Client: The target is a DUF218 domain-containing protein from Candidatus Niyogibacteria, possibly just one domain of it. What catches my eye is a glutamate on one of its helices, ringed by arginine, tyrosine and leucine side chains from my nanobody.

The target sequence: MKSSEAVAVLGGSLVKKDGKWRTTNFDEGDNFGVQGDRIRVIAASLLYKKKKTKIIALGGRGQLENIPDSPPVSEIIKDELVELGVNTEDVFCEKKSGNTFRQLVELGKIVNKEKLKKVVLITNEWHFPRVRAMLEYNPVLTKQFFGCKILFTNAESILLKYDSEKWRKVIEVAHESDAMKKRIARESAGVKQIKEGTYNYGN

The starting nanobody: DVQLQASGGGSVQAGGSLRLSCVASQNIDIFYLLGWYRQVPGSQRERVALITFSLIIYAGSVEGRFTISRDNAKNSIYLQMNNLKPEDSAVYYCRALSKGDYWGQGTQVTVSS

Structure prediction before any mutation:
């Protein structure tokens, strides 16, 4: 049966450990601060257990494109979702995008091609101010999502609702960290630039 | 520079209630983390309740009894403390975190048996 609803997981970054690529934990930040996009995958799997739906994993190679064996982030998200019990046929990988803006553009194309009426959009809490600003202020995105309801769903809320015992302290520590402070400063600067019309959306 | 002034502490019998207030010298919308922490002499400061963007997180020992809230128009953060226990006795500190990390001066809460 064709569904008009999907869960979309925004891609973040990857780390390579013991020869294997995976999504990042909160303590695996970069030069711009905290990451922690592993919880996006876990949150999507928890929602899937409550109600099976199609999942759109978003992200190509992005900043890792110059590393010869780097995979698209969406493929790693899919692998991790399958490890967590999501059926492989329920996950679609978008592999073209190299940054947040391009992930949203590609999601918009999928929304229109598949005639989706509702998207549950999952990312980290620290990321949503910039995502919301892009969707509100960028005319391409405004047009692409016209007629589709986006439900902004931070991964932290899902983990605190369904697995709080495991995740409460991890989330608290991450939000108090210097890495989070650095990330929030950069994200806030981006939001200001989007609202002022000076933001570099990039490729 | 941001100033935080905490108030509302005092002495109360077990089972009683107190409401803590924390007034900021400027708009609290600029902070991504607002919270209440507490400290007993000789112990590390512990988290009591946090607001981060859309998340509200309570320590397990106070969940269901304490409520954190904010009033942006008054630049204020509150902690409603119900069904107080002697274990809740501490100095309570408010915090606001953004580019800077600001702490209130503390307000003493004492809960007697």
């Amino acid at each position: 049966m064709k569904s008009s609803e999907a869960v979309a997981v925004l891609g973040g970054s990857l780390v390579k450990k013991d020869g294997k690529w995976r999504t990042t934990n909160f303590d695996e930040g970069d030069n711009f601060g905290v990451q922690g996009d592993r919880i996006r995958v876990i949150a999507a799997s928890l929602l899937y257990k409550k109600k099976k739906t199609k999942i759109i994993a978003l992200g190509g190679r992005g900043q890792l494109e110059n590393i010869p064996d780097s995979p698209p982030v969406s493929e790693i998200i899919k692998d991790e979702l399958v490890e967590l019990g999501v059926n492989t046929e329920d996950v679609f990988c978008e592999k073209k995008s190299g940054n947040t803006f391009r992930q949203l553009v590609e999601l918009g194309k999928i929304v229109n091609k598949e005639k989706l009426k509702k998207v549950v959009l999952i990312t980290n809490e620290w990321h949503f101010p910039r995502v919301r600003a892009m969707l509100e202020y960028n005319p391409v995105l405004t047009k692409q999502f016209f007629g589709c309801k986006i439900l902004f769903t931070n991964a932290e809320s899902i983990l605190l609702k369904y697995d709080s015992e495991k995740w409460r302290k991890v989330i608290e520590v991450a939000h108090e960290s210097d890495a989070m402070k650095k990330r929030i400063a950069r994200e806030s600067a981006g939001v200001k630039q989007i609202k002022e019309g000076t933001y570099n959306y990039g490729n | 520079d941001v100033q935080l002034q905490a108030s509302g502490g005092g002495s109360v019998q077990a089972g009683g209630s107190l409401r803590l207030s924390c007034v900021a010298s400027q708009n609290i919308d600029i902070f991504y983390l607002l919270g209440w922490y507490r400290q007993v002499p000789g112990s590390q400061r512990e988290r009591v309740a946090l607001i981060t963007f859309s998340l509200i997180i309570y320590a397990g020992s106070v969940e269901g009894r304490f409520t954190i809230s904010r009033d942006n128009a008054k630049n204020s953060i509150y902690l409603q403390m119900n069904n107080l226990k002697p274990e809740d006795s501490a100095v309570y500190y408010c915090r606001a975190l953004s580019k800077g990390d600001y702490w209130g001066q503390g307000t003493q809460v004492t809960v007697s048996s």

Consultant: That is the target's Glu176, counting sequentially along each chain, as we also do for the nanobody in place of antibody numbering. Target Glu172 and His175 lie nearby, and the site extends to Lys181 and Ile184, to Arg168, and across to Glu125. All the structures and outcomes we discuss are computed, and none is measured. Each mutant is compared with the template, meaning the best design so far.

Client: What does Gly100→Asn do, in the binder's CDR3?

Consultant: It is predicted to be harmless, with no real gain, so the template stays. Gly100 only grazes target Lys181, and asparagine finds no lasting partner. The added amide seems to have little to do there.

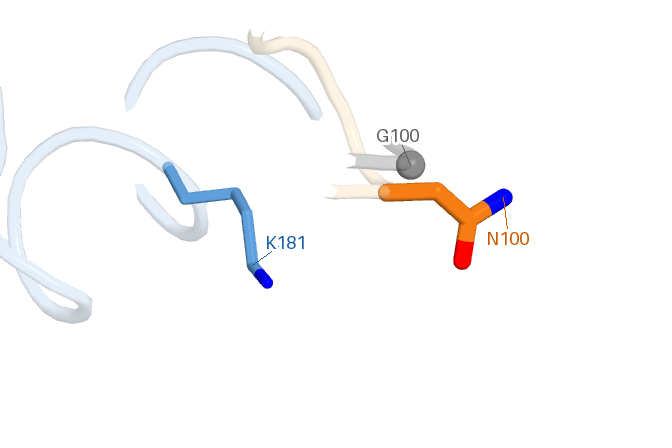
Gly100→Asn near target Lys181, with the old residue in gray, the new one in orange and the target's residues in blue. Only one of the repeated predictions is pictured each time, with dashes for its possible hydrogen bonds; only those that persist from model to model count as bonds in the text.

Client: And Ser98→Tyr, in the same loop?

Consultant: Computed binding goes down, and serine stays. Ser98 lightly brushes target Lys181, whereas the tyrosine rests against target Ile184. An extra hydrophobic contact sounds useful, so the contacts alone don't explain the loss.

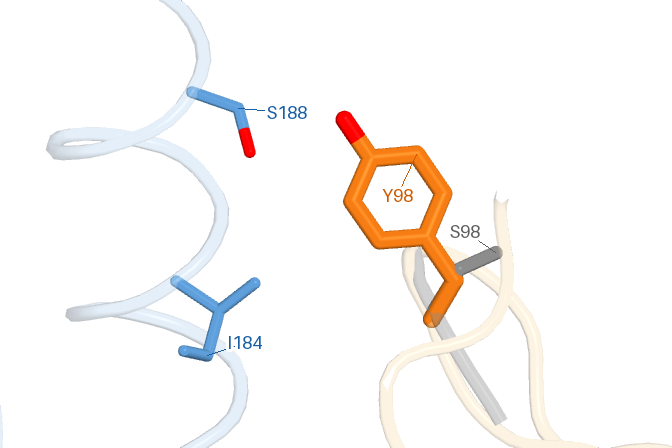
Ser98→Tyr, shown with target Ile184 and Ser188.

Client: What about Leu55→Gly in CDR2?

Consultant: That is predicted to be very harmful. The binder's Leu55 lies against target Glu125, Glu156 and Ser157, and the glycine mutant cannot be placed on the target with confidence. Even polar residues offer carbon surfaces for a leucine to cover. Glycine probably gives up that fit while also loosening the loop, so the template keeps leucine.

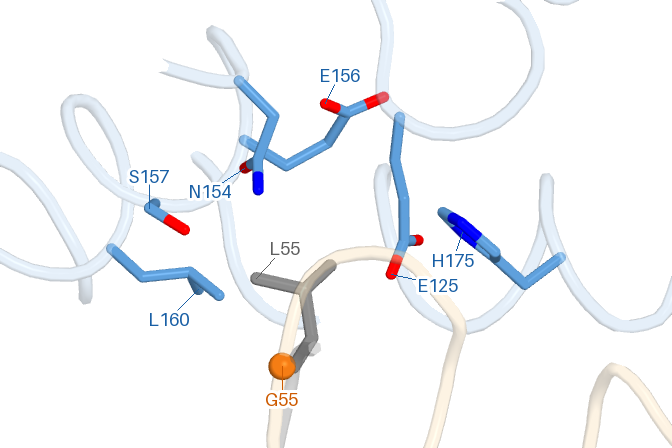
Leu55→Gly laid onto the template's pose, with target residues including Glu125, Glu156, Ser157 and Leu160.

Client: How does Arg95→Lys fare, in CDR3?

Consultant: Computed binding is about level. Arginine forms a salt bridge with target Glu176, and so does lysine, which suggests that either positive side chain serves. Elsewhere, binder Asp101 gains a salt bridge to target Lys181, while binder Lys99 loses its backbone hydrogen bond to that residue and binder Phe53 leaves target Ile184. With no net gain, Arg95 remains.

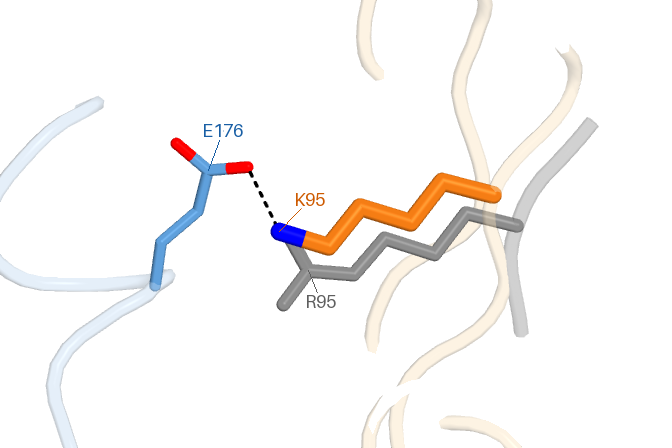
Arg95→Lys beside target Glu176.

Client: What happens with Tyr58→Arg in CDR2?

Consultant: The predicted effect is positive, and this mutant becomes the template. Both residues hydrogen bond to target Arg168 through their backbone, so no new contact accounts for the gain. A positive charge may suit a site so rich in glutamates, but that is only an inference.

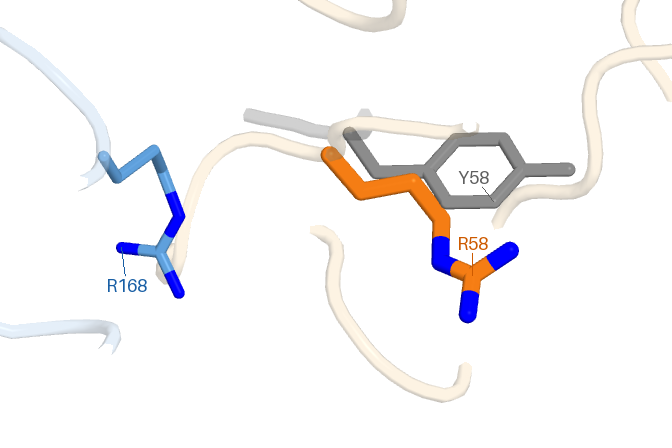
Tyr58→Arg beside target Arg168.

Client: With Arg58 in place, what does Tyr32→Thr do in CDR1?

Consultant: It is predicted to be harmful and is not kept. The binder's Tyr32 nestles against target Met180, Lys181 and Ile184, and hydrogen bonds to the backbone of His175 and Lys181. The much shorter threonine holds no steady contact. Binder Phe31 now meets target Pro129, Ile184 and Glu187, but binder Thr52 comes away from target His175, and binder Phe53 from Ile184. The new contacts apparently fail to replace those lost.

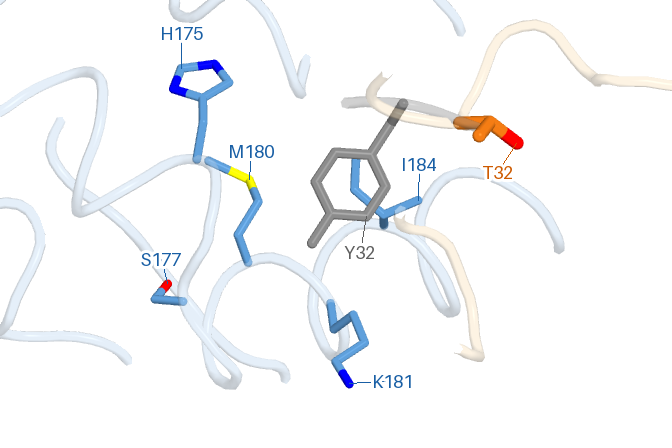
Tyr32→Thr among target His175, Ser177, Met180, Lys181 and Ile184.

Client: And Tyr32→Asn?

Consultant: Computed binding goes down sharply, so tyrosine stays. Where Tyr32 supplies both packing and hydrogen bonds, the asparagine mutant has no reliable docked arrangement. Threonine and asparagine can both hydrogen bond, so a polar group alone looks insufficient. This position probably needs the reach and broad surface of the ring.

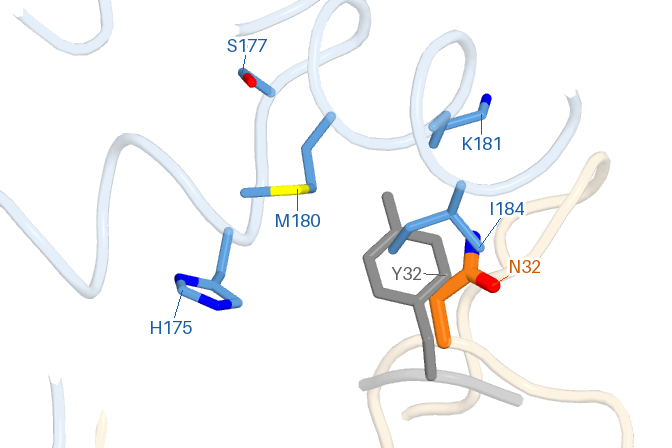
Tyr32→Asn, shown with target His175, Ser177, Met180, Lys181 and Ile184.

Client: What about its neighbor, Leu33→Val?

Consultant: The predicted effect is strongly negative. The binder's Leu33 touches both His175 and Glu176 on the target, while valine reaches only His175. Binder Phe53 also loses contact with target Ile184. Valine is still hydrophobic, but it is a carbon shorter and branches closer to the backbone, so length and shape seem to matter here. Leucine is retained.

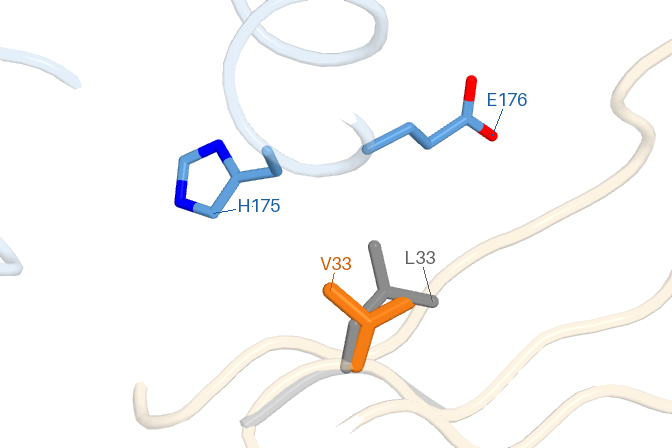
Leu33→Val next to target His175 and Glu176.

Client: Back in CDR2, how does Ala59→Glu do?

Consultant: It is predicted to be very harmful, and alanine stays. Ala59 makes only glancing contact with target Arg168. Glutamate might look like a partner for that arginine, but its carboxylate ends up close to target Glu172. Repulsion between the negative charges is the likely cost, which is a reason to check every neighbor before adding a charge.

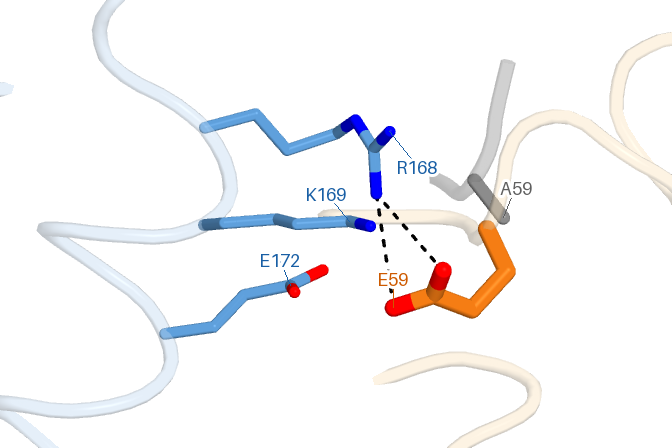
Ala59→Glu with target Arg168, Lys169 and Glu172.

Client: What does Arg58→Gly do?

Consultant: Computed binding goes down, so Arg58 is kept. The backbone hydrogen bond to target Arg168 survives, as it does with tyrosine and arginine, so it cannot explain their differences. Arginine does better than either alternative, perhaps through longer-range attraction, and glycine may also make the backbone too flexible.

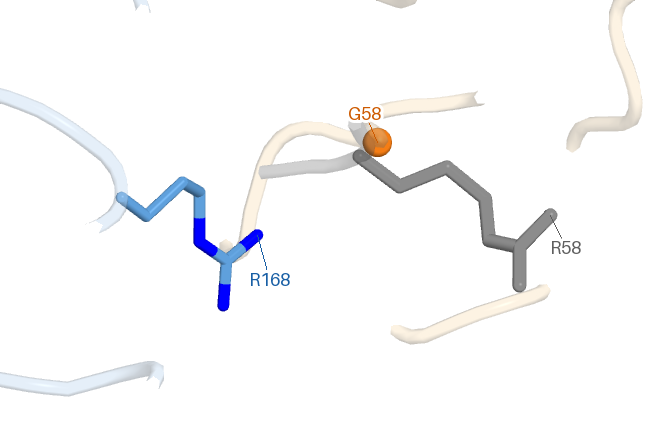
Arg58→Gly beside target Arg168.

Client: And Arg95→Phe in CDR3?

Consultant: The predicted effect is negative and large. Phenylalanine cannot form arginine's salt bridge with target Glu176, and no trustworthy pose emerges for the mutant. Since lysine is tolerated here, the lost positive charge is the likeliest cause, though the rigid ring may also fit poorly. The template keeps arginine.

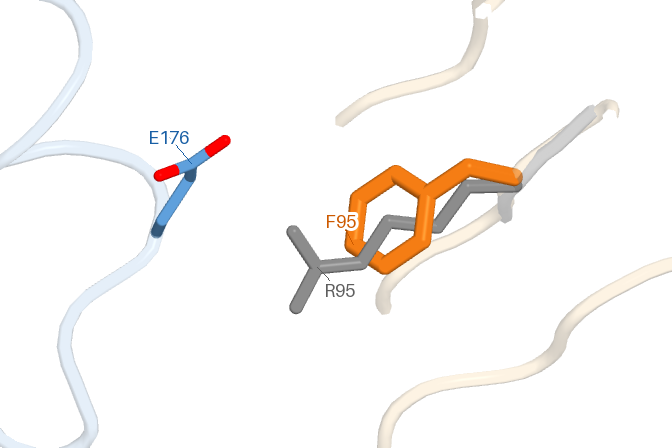
Arg95→Phe laid onto the template's pose, beside target Glu176.

Client: How about Thr52→His in CDR2?

Consultant: Computed binding falls steeply, and the edit is dropped. The binder's Thr52 hydrogen bonds to target Glu125 and sits against target His175. With histidine, the nanobody's placement becomes uncertain, so there are no new contacts to interpret. Plausibly the ring is too bulky for a space that suits a small hydroxyl-bearing side chain.

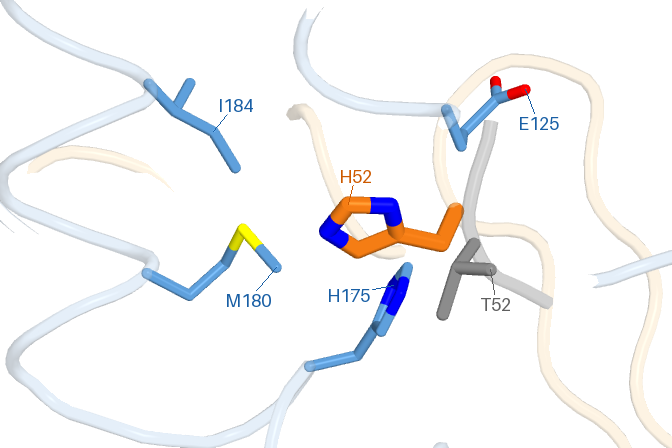
Thr52→His with target Glu125, His175, Met180 and Ile184.

Client: What happens with Ser54→Glu, in the same loop?

Consultant: It is predicted to be helpful, and Glu54 joins Arg58 in the template. Serine's contact is a backbone hydrogen bond to target Glu125, whereas glutamate forms a salt bridge with target Arg132. That pairing probably explains the gain. Unlike the glutamate at binder position 59, this one finds a positive partner within a largely acidic site.

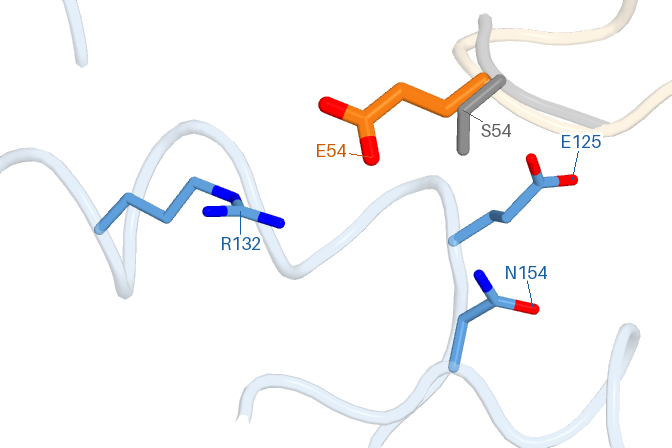
Ser54→Glu among target Glu125, Arg132 and Asn154.

Client: And next to it, Phe53→Leu?

Consultant: Computed binding goes up, making this mutant the template. Phenylalanine lies against target Glu125, Trp126, Pro129 and Ile184. Leucine keeps only the Glu125 contact, but adds a backbone hydrogen bond to it. Binder Glu54 also settles against Glu125 and hydrogen bonds to target Asn154. In exchange, binder Tyr32 loses its hydrogen bond to the backbone of target His175, and binder Leu33 parts from target Glu176. The smaller side chain may let CDR2 seat more snugly, outweighing those losses. It also suggests that losing the Glu176 contact is not the whole explanation for Leu33→Val.

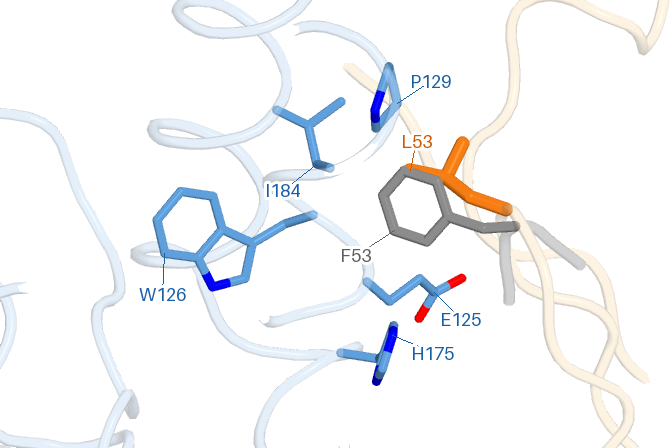
Phe53→Leu with target Glu125, Trp126, Pro129, His175 and Ile184.

Client: What does Lys99→Gly do in CDR3?

Consultant: It is predicted to be very harmful, so lysine stays. The backbone hydrogen bond from this position moves from target Lys181 to target Ser188, and the nanobody shifts on the surface. Binder Tyr32 gives up its packing and hydrogen bond at Lys181, instead bonding to target Glu125 and lying against it and Trp126. Binder Leu33 loses target His175. Glycine's flexibility may allow a less favorable arrangement, so a residue that makes contact through its backbone is not necessarily free to change.

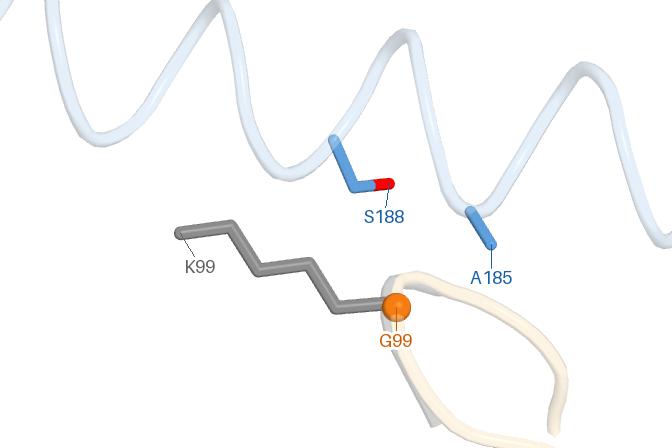
Lys99→Gly, with the template laid onto the mutant's pose, near target Ala185 and Ser188.

Client: Which design comes out best overall?

Consultant: The one carrying Tyr58→Arg, Ser54→Glu and Phe53→Leu, all in CDR2. Its predicted binding is far better than the starting nanobody's, and its interface is modelled with confidence.

Its sequence: DVQLQASGGGSVQAGGSLRLSCVASQNIDIFYLLGWYRQVPGSQRERVALITLELIIRAGSVEGRFTISRDNAKNSIYLQMNNLKPEDSAVYYCRALSKGDYWGQGTQVTVSS

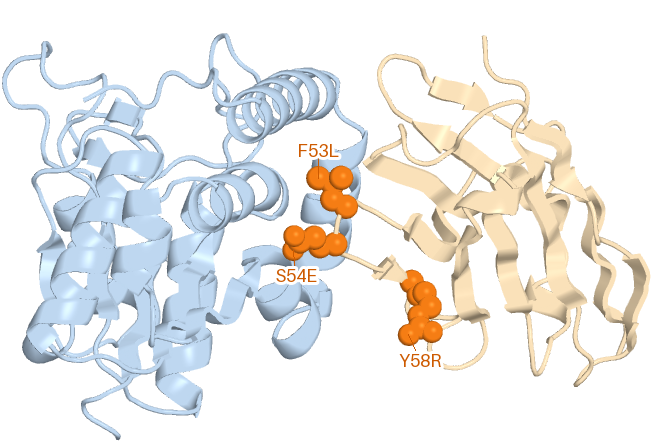
The whole final complex, with the target in pale blue, the binder in pale orange and the side chains that differ from the start as orange spheres.

Client: So what does this target want from a binder?

Consultant: The predictions favor positive charge facing target Glu176, with either arginine or lysine at binder position 95. Binder Arg47 also pairs with Glu176 and Glu172, and binder Tyr37, Leu50, Ile57 and Leu97 add contacts along that helix, though no mutant tests them. In CDR1, the favored residues are a tyrosine at 32, reaching target Met180, Lys181 and Ile184, and a leucine at 33 against target His175.

Around target Glu125, the predictions favor a closely fitted CDR2, with a small threonine at 52, leucines at 53 and 55, and a glutamate at 54 that reaches target Arg132. Arginine is the best of the residues tried at binder position 58, for reasons the contacts leave open, while position 100 accepts glycine or asparagine.

On the binder, they argue against shorter side chains at 32 and 33, histidine at 52, phenylalanine at 95, tyrosine at 98, glycine at 55, 58 or 99, and a negative charge at 59, close to the target's Glu172.